Target, plasmid stabilization system protein from the Terrabacteria group: MNKPKYNLSFLPIFQEDLYEVTYYITNALKNPGAAHRLLDDIEFAISKRLEMPLSFPKYQSSKLRKQVYYRINVRNFSIFYVVIGNTMEVRRLLYAKKNIDELLK

Starting minibinder: MSREEKVKAMKEAVDEYTEELRERVKETKTPEESEAIFEELAEKLKEKAKELKVDSQDASAMQFRLVLRSFLILQ

All structures here were computed, and every change in binding reflects how a predictive model judged the variant's interface, with nothing measured.

The first round swapped L72I in the binder's helix 3, where leucine lay against target A35, H36 and L39. Predicted affinity sank far below the parent's. The variant could not be placed reliably on the target. Isoleucine branches closer to the backbone, and that shape may have fitted this helical surface poorly.

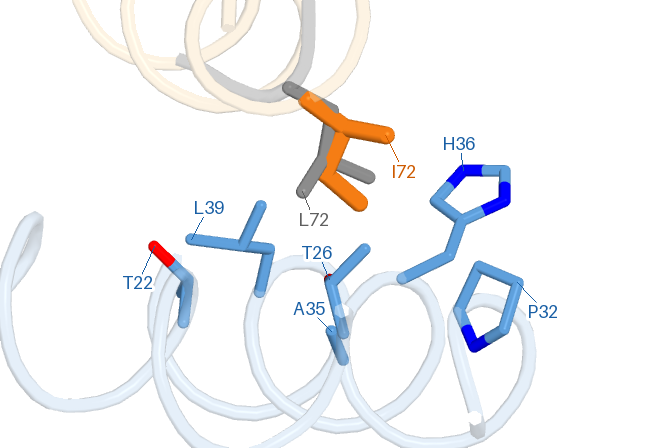
L72I, with the old side chain in gray, the new one in orange, and target residues including A35, H36 and L39 in blue. In every panel, a dashed line is a polar contact in that particular model; the text follows the consensus of the predictions, so the two can differ.

Next came A61L/F64P, both in helix 3. A61 only grazed target L8 and L50, while F64 sat among L8, F10, F14 and I46. The pair was predicted to leave the binder far less able to bind. No trustworthy pose emerged. Proline was the likelier culprit, since it removes the aromatic ring and interrupts a helix's backbone hydrogen bonding.

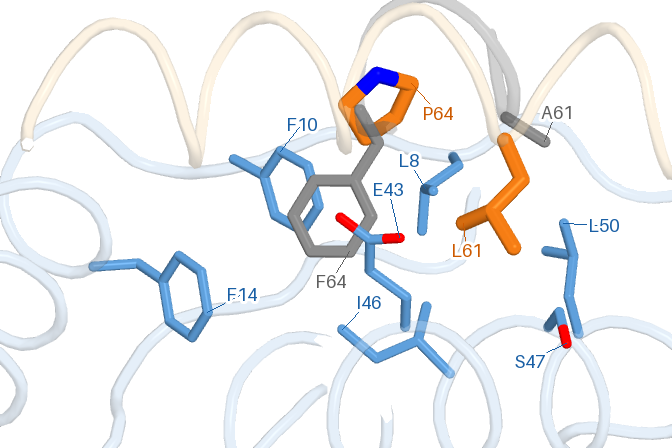
A61L/F64P near target L8, F10, F14, I46 and L50.

In E35Q/Q57H, the binder's E35 in helix 2 had no lasting target contact. Q57 in helix 3 touched target Y6 and L50 and hydrogen-bonded to the Y6 backbone and, through its own backbone, to N7. With these swaps, the modelled binder held the target more firmly, and this became the parent. H57 kept the hydrogen bonds and rested against K5 and L50, while Q35 stayed clear. The compact, polar ring may have suited this spot, though neither swap was tested alone.

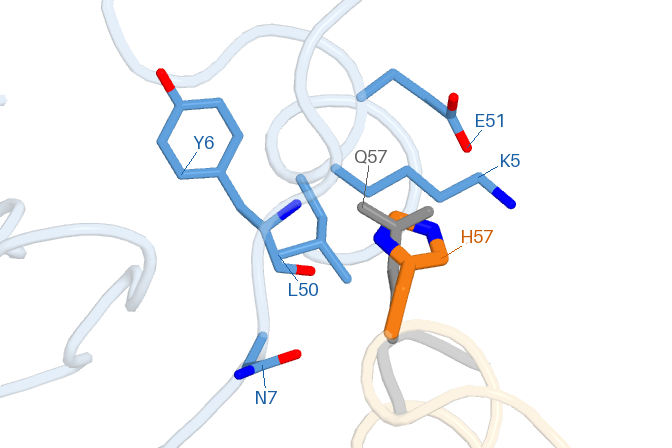
Q57H beside target K5, Y6, N7 and L50.

H57F/L72Q replaced that histidine along with the leucine against target A35, H36 and L39. The combination greatly worsened predicted binding. Its position on the target was uncertain. Phenylalanine cannot make histidine's side-chain hydrogen bond, and glutamine put a polar group on a largely hydrophobic patch, so either could have contributed.

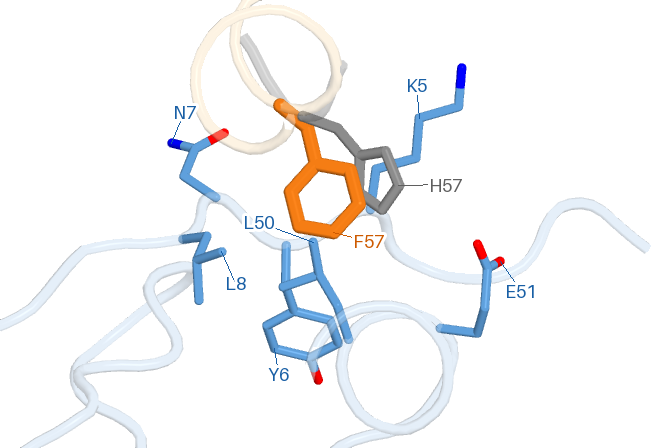
H57F laid onto the parent's pose, near target K5, Y6, N7 and L50.

S60K changed a helix 3 serine that nestled against target L8 and hydrogen-bonded to its backbone. Computed affinity fell far below the parent's. The model found no dependable arrangement. A long, charged lysine probably could not fit where a small hydroxyl had approached the target's strand so closely.

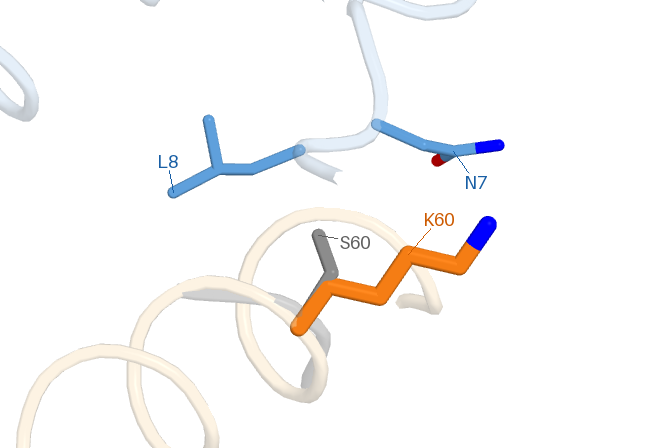
S60K laid onto the parent's pose, beside target N7 and L8.

A61L was then tried alone, at the alanine that had skimmed target L8 and L50. This variant was expected to be better able to bind, and it became the parent. Leucine reached S47 and L50, apparently filling spare room, although binder S56 and the H57 backbone lost their hydrogen bonds to target N7. This supported blaming the proline in the earlier pairing.

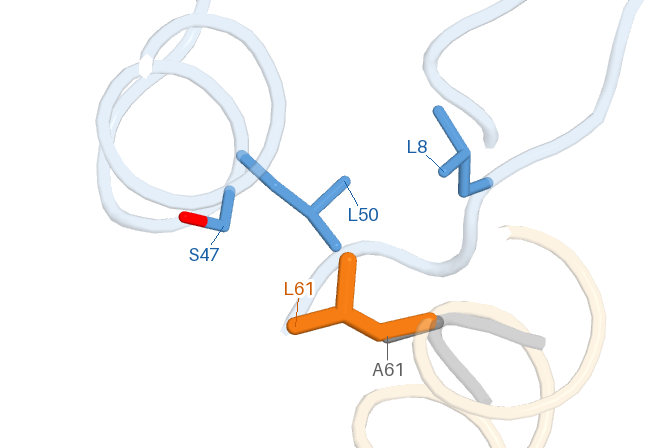
A61L with target L8, S47 and L50.

H57R/F71Y altered both ends of helix 3. H57 touched target K5 and L50 and bonded to the Y6 backbone, while F71 lay on L18, Y19 and L39. With this pair, the binder's predicted hold was far weaker. R57 kept only L50. Y71 hydrogen-bonded to Q15 and retained Y19 but left both leucines, and binder S60 lost its bond to target L8. Arginine's positive charge near K5, or tyrosine's hydroxyl drawing the ring off its hydrophobic seat, might have been responsible.

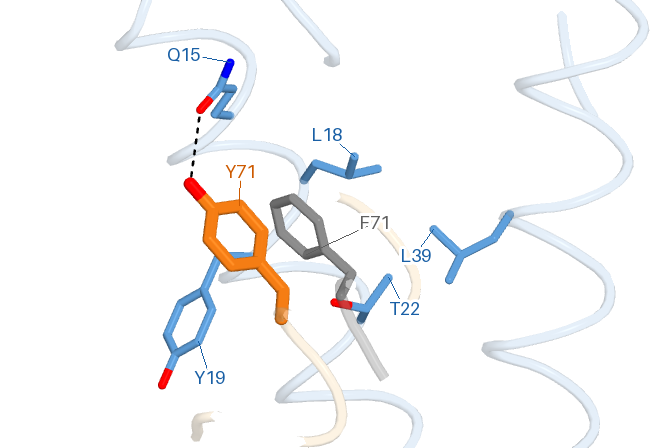
F71Y among target Q15, L18, Y19 and L39.

R65Y/R69K replaced helix 3 arginines that each formed a salt bridge with target E43. The change sharply reduced predicted binding. Y65 still touched E43 but offered no charge, K69 made no persistent contact, and binder F64 slipped off target F14. The hydrogen bonds to N7 returned, yet leaving E43 without a positive partner probably mattered more.

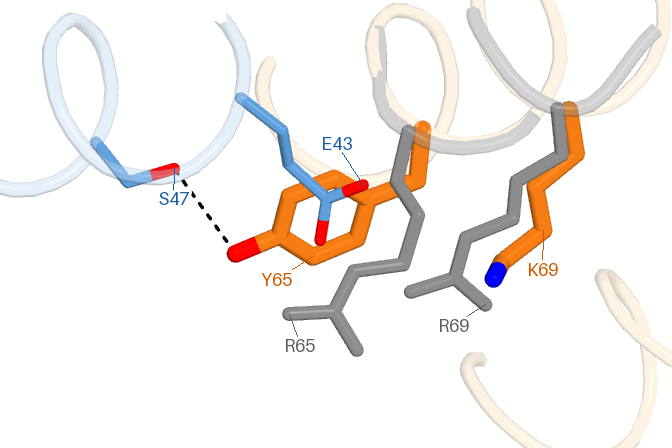
R65Y/R69K near target E43 and S47.

The next round was L72Q/Q75L. L72 covered target A35, H36 and L39, and Q75, at the binder's unstructured tip, touched Y19 and hydrogen-bonded to T22. Predicted affinity dropped below the parent's. Q72 bonded to H36 and still touched L39 but lost A35, while L75 merely leaned on T22. The new hydrogen bond seemingly did not repay what the pair gave up.

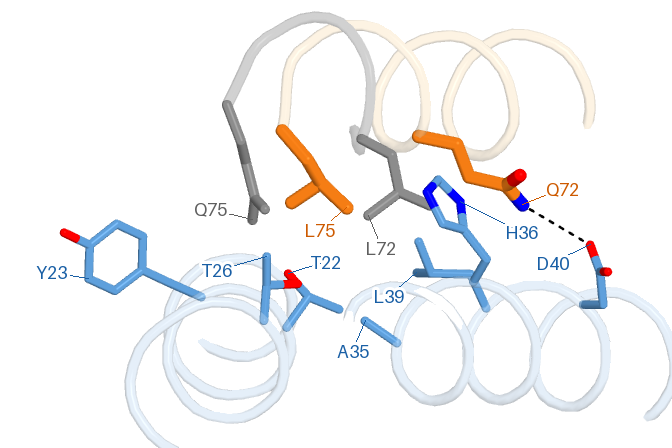
L72Q/Q75L near target T22, A35, H36 and L39.

S56N/Q75L combined the same swap at the tip, beside target Y19 and T22, with one at a helix 3 serine that brushed N7. The binder was predicted to remain about as able to bind, and the parent was kept. N56 stayed at the fringe of N7, L75 settled against Y19 and Y23, and binder R69 lost its salt bridge. Packing on the tyrosines may have offset the missing T22 bond, which suggested that L72Q had caused the previous round's decline.

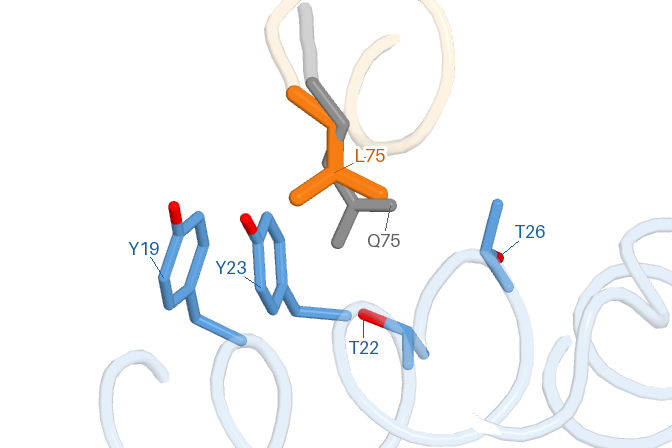
Q75L near target Y19, T22 and Y23.

S56A/R69L removed the serine's hydroxyl near target N7 and the arginine paired with E43. With these swaps, the modelled binder held on far less firmly. A56 pressed against N7, and L69 had no consistent target contact. Losing polar groups may have hurt, but the contacts did not explain so large a drop, since the R69 bridge had just vanished at little apparent cost.

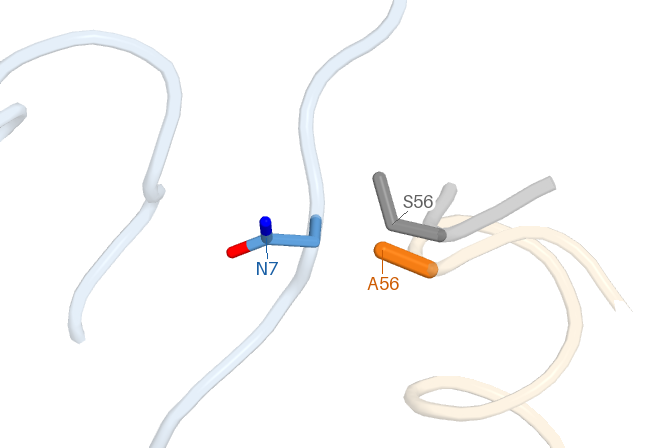
S56A beside target N7.

V7I changed a valine in the binder's helix 1 that made no sustained contact with the target. The swap left predicted binding roughly unchanged and was not kept. Isoleucine also stayed off the interface, which probably explained the indifference. Elsewhere, binder Q75 picked up target Y23, and the R69 salt bridge again disappeared.

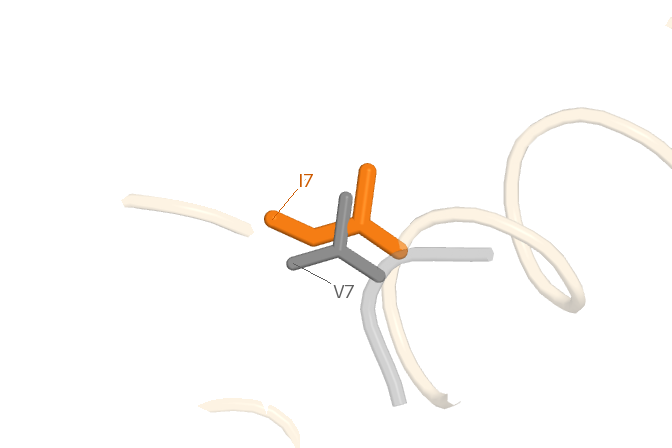
V7I, with no target residue close enough to be drawn.

In D55N/S56V, the binder's D55, in the loop before helix 3, formed a salt bridge with target K5, and S56 lightly touched N7. Computed affinity ended far below the parent's. N55 only skimmed P4 and V56 lay against N7, while binder H57 shifted from K5 to P4 and L61 lost L50. Removing the charge may have loosened this end, though valine, like alanine before it, also lacked a polar group at 56.

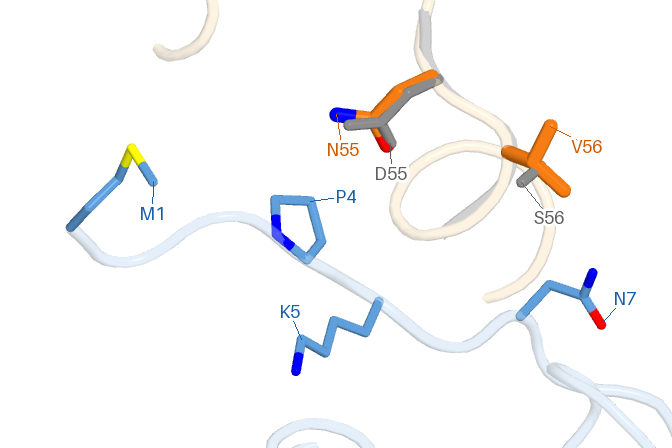
D55N/S56V near target P4, K5 and N7.

F71I/I73V followed, both in helix 3. F71 rested on target L18, Y19 and L39, and I73 had no regular target contact. This variant was predicted to be far better able to bind, and it became the parent. I71 kept the same partners and V73 stayed off the target. Binder F64 now reached I42, and Q75 added Y23 and a hydrogen bond to the Y19 backbone. A smaller hydrophobe at 71 may have let the helix seat more closely, but its effect was not separated from I73V.

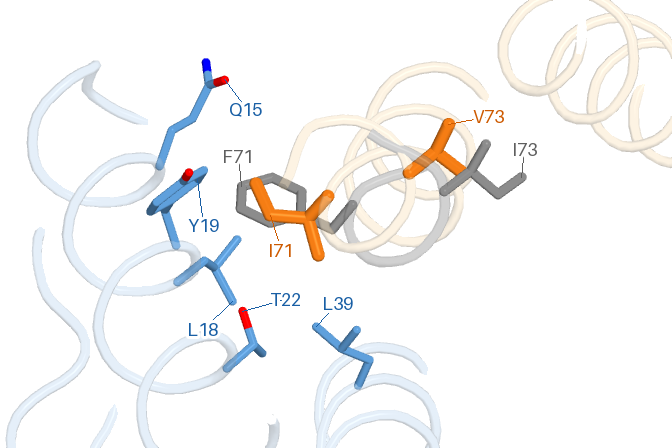
F71I/I73V, with target L18, Y19, T22 and L39.

L61Q replaced the leucine lying on target S47 and L50. With glutamine, the modelled binder held the target about as firmly, and the parent stayed. Q61 hydrogen-bonded to S47 and still touched L50, while binder F64 lost I42 and R65 stopped packing against E43. This partly polar site seemed to accept either medium-sized side chain.

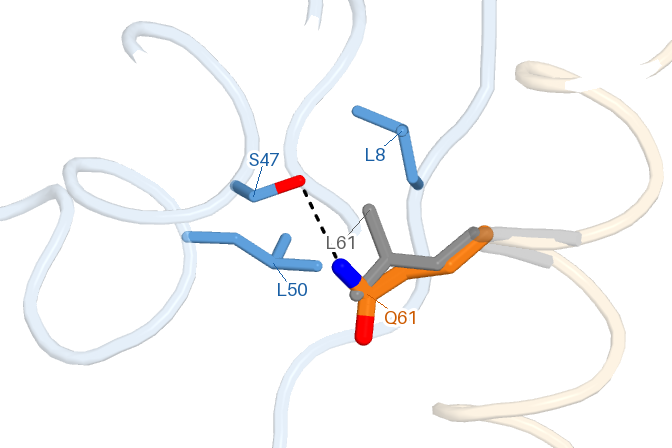
L61Q beside target S47 and L50.

L61Y/Q75L changed the same leucine on target S47 and L50, and the glutamine that touched Y19 and Y23 and bonded to T22 and the Y19 backbone. The pair worsened predicted binding. Y61 left L50 to hydrogen-bond with E43, L75 spread over Y19, T22, Y23 and T26 without hydrogen bonds, and binder F64 lost F14 and I42. Tyrosine's bulk may have disturbed the central packing, although Q75L could also have cost more in this parent.

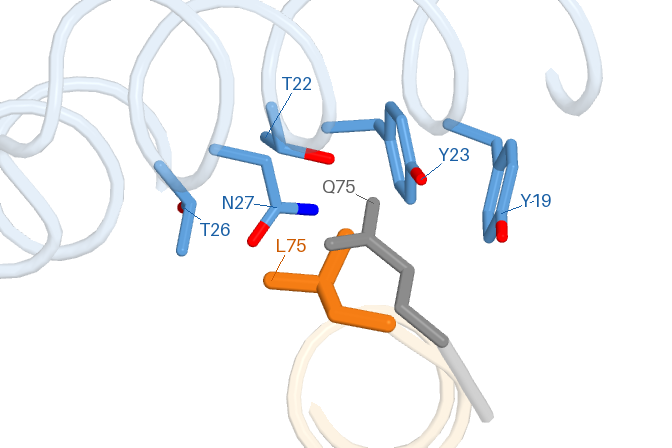
Q75L near target Y19, T22, Y23 and T26.

The best design carried E35Q/Q57H/A61L/F71I/I73V and was predicted to bind far better than the start, with a confidently modelled interface.

Final sequence: MSREEKVKAMKEAVDEYTEELRERVKETKTPEESQAIFEELAEKLKEKAKELKVDSHDASLMQFRLVLRSILVLQ

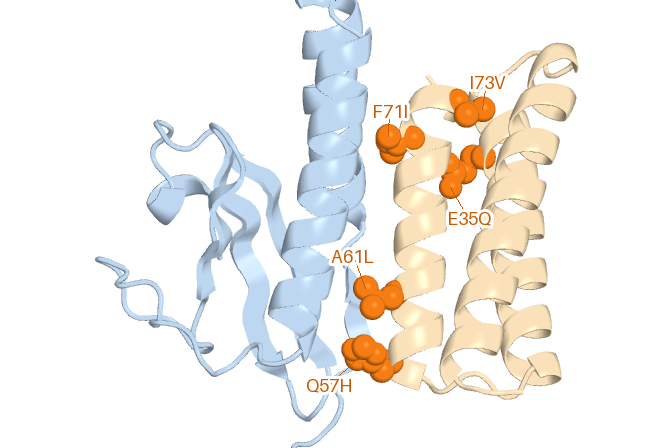
The final complex, with the target in pale blue, the binder in pale orange and side chains that differ from the start as orange spheres.

For this target, the predictions favored a continuous helix with a hydrophobic face. Binder F64 sat at its centre, against target L8, F10, F14, I42 and I46, supported by V67 on F10 and L68 on L18. Further along, they favored isoleucine at 71 against L18, Y19 and L39, and leucine at 72 against T22, H36 and L39. Position 61 suited a medium-sized leucine or glutamine by S47 and L50.

Around that face, the favored binder residues were polar: D55 for target K5, serine or asparagine at 56 by N7, H57 between K5 and L50, a small S60 at the L8 backbone, and arginines at 65 and 69 near E43. Q75 supplied hydrogen bonds at Y19 and T22, though leucine was tolerated there in one pairing. The predictions clearly disfavored lysine at 60 and isoleucine at 72. On the weaker evidence of paired swaps, they also argued against proline at 64, glutamine at 72, tyrosine at 61 or 71, phenylalanine or arginine at 57, hydrophobes at 56, and removing the charges that faced K5 and E43.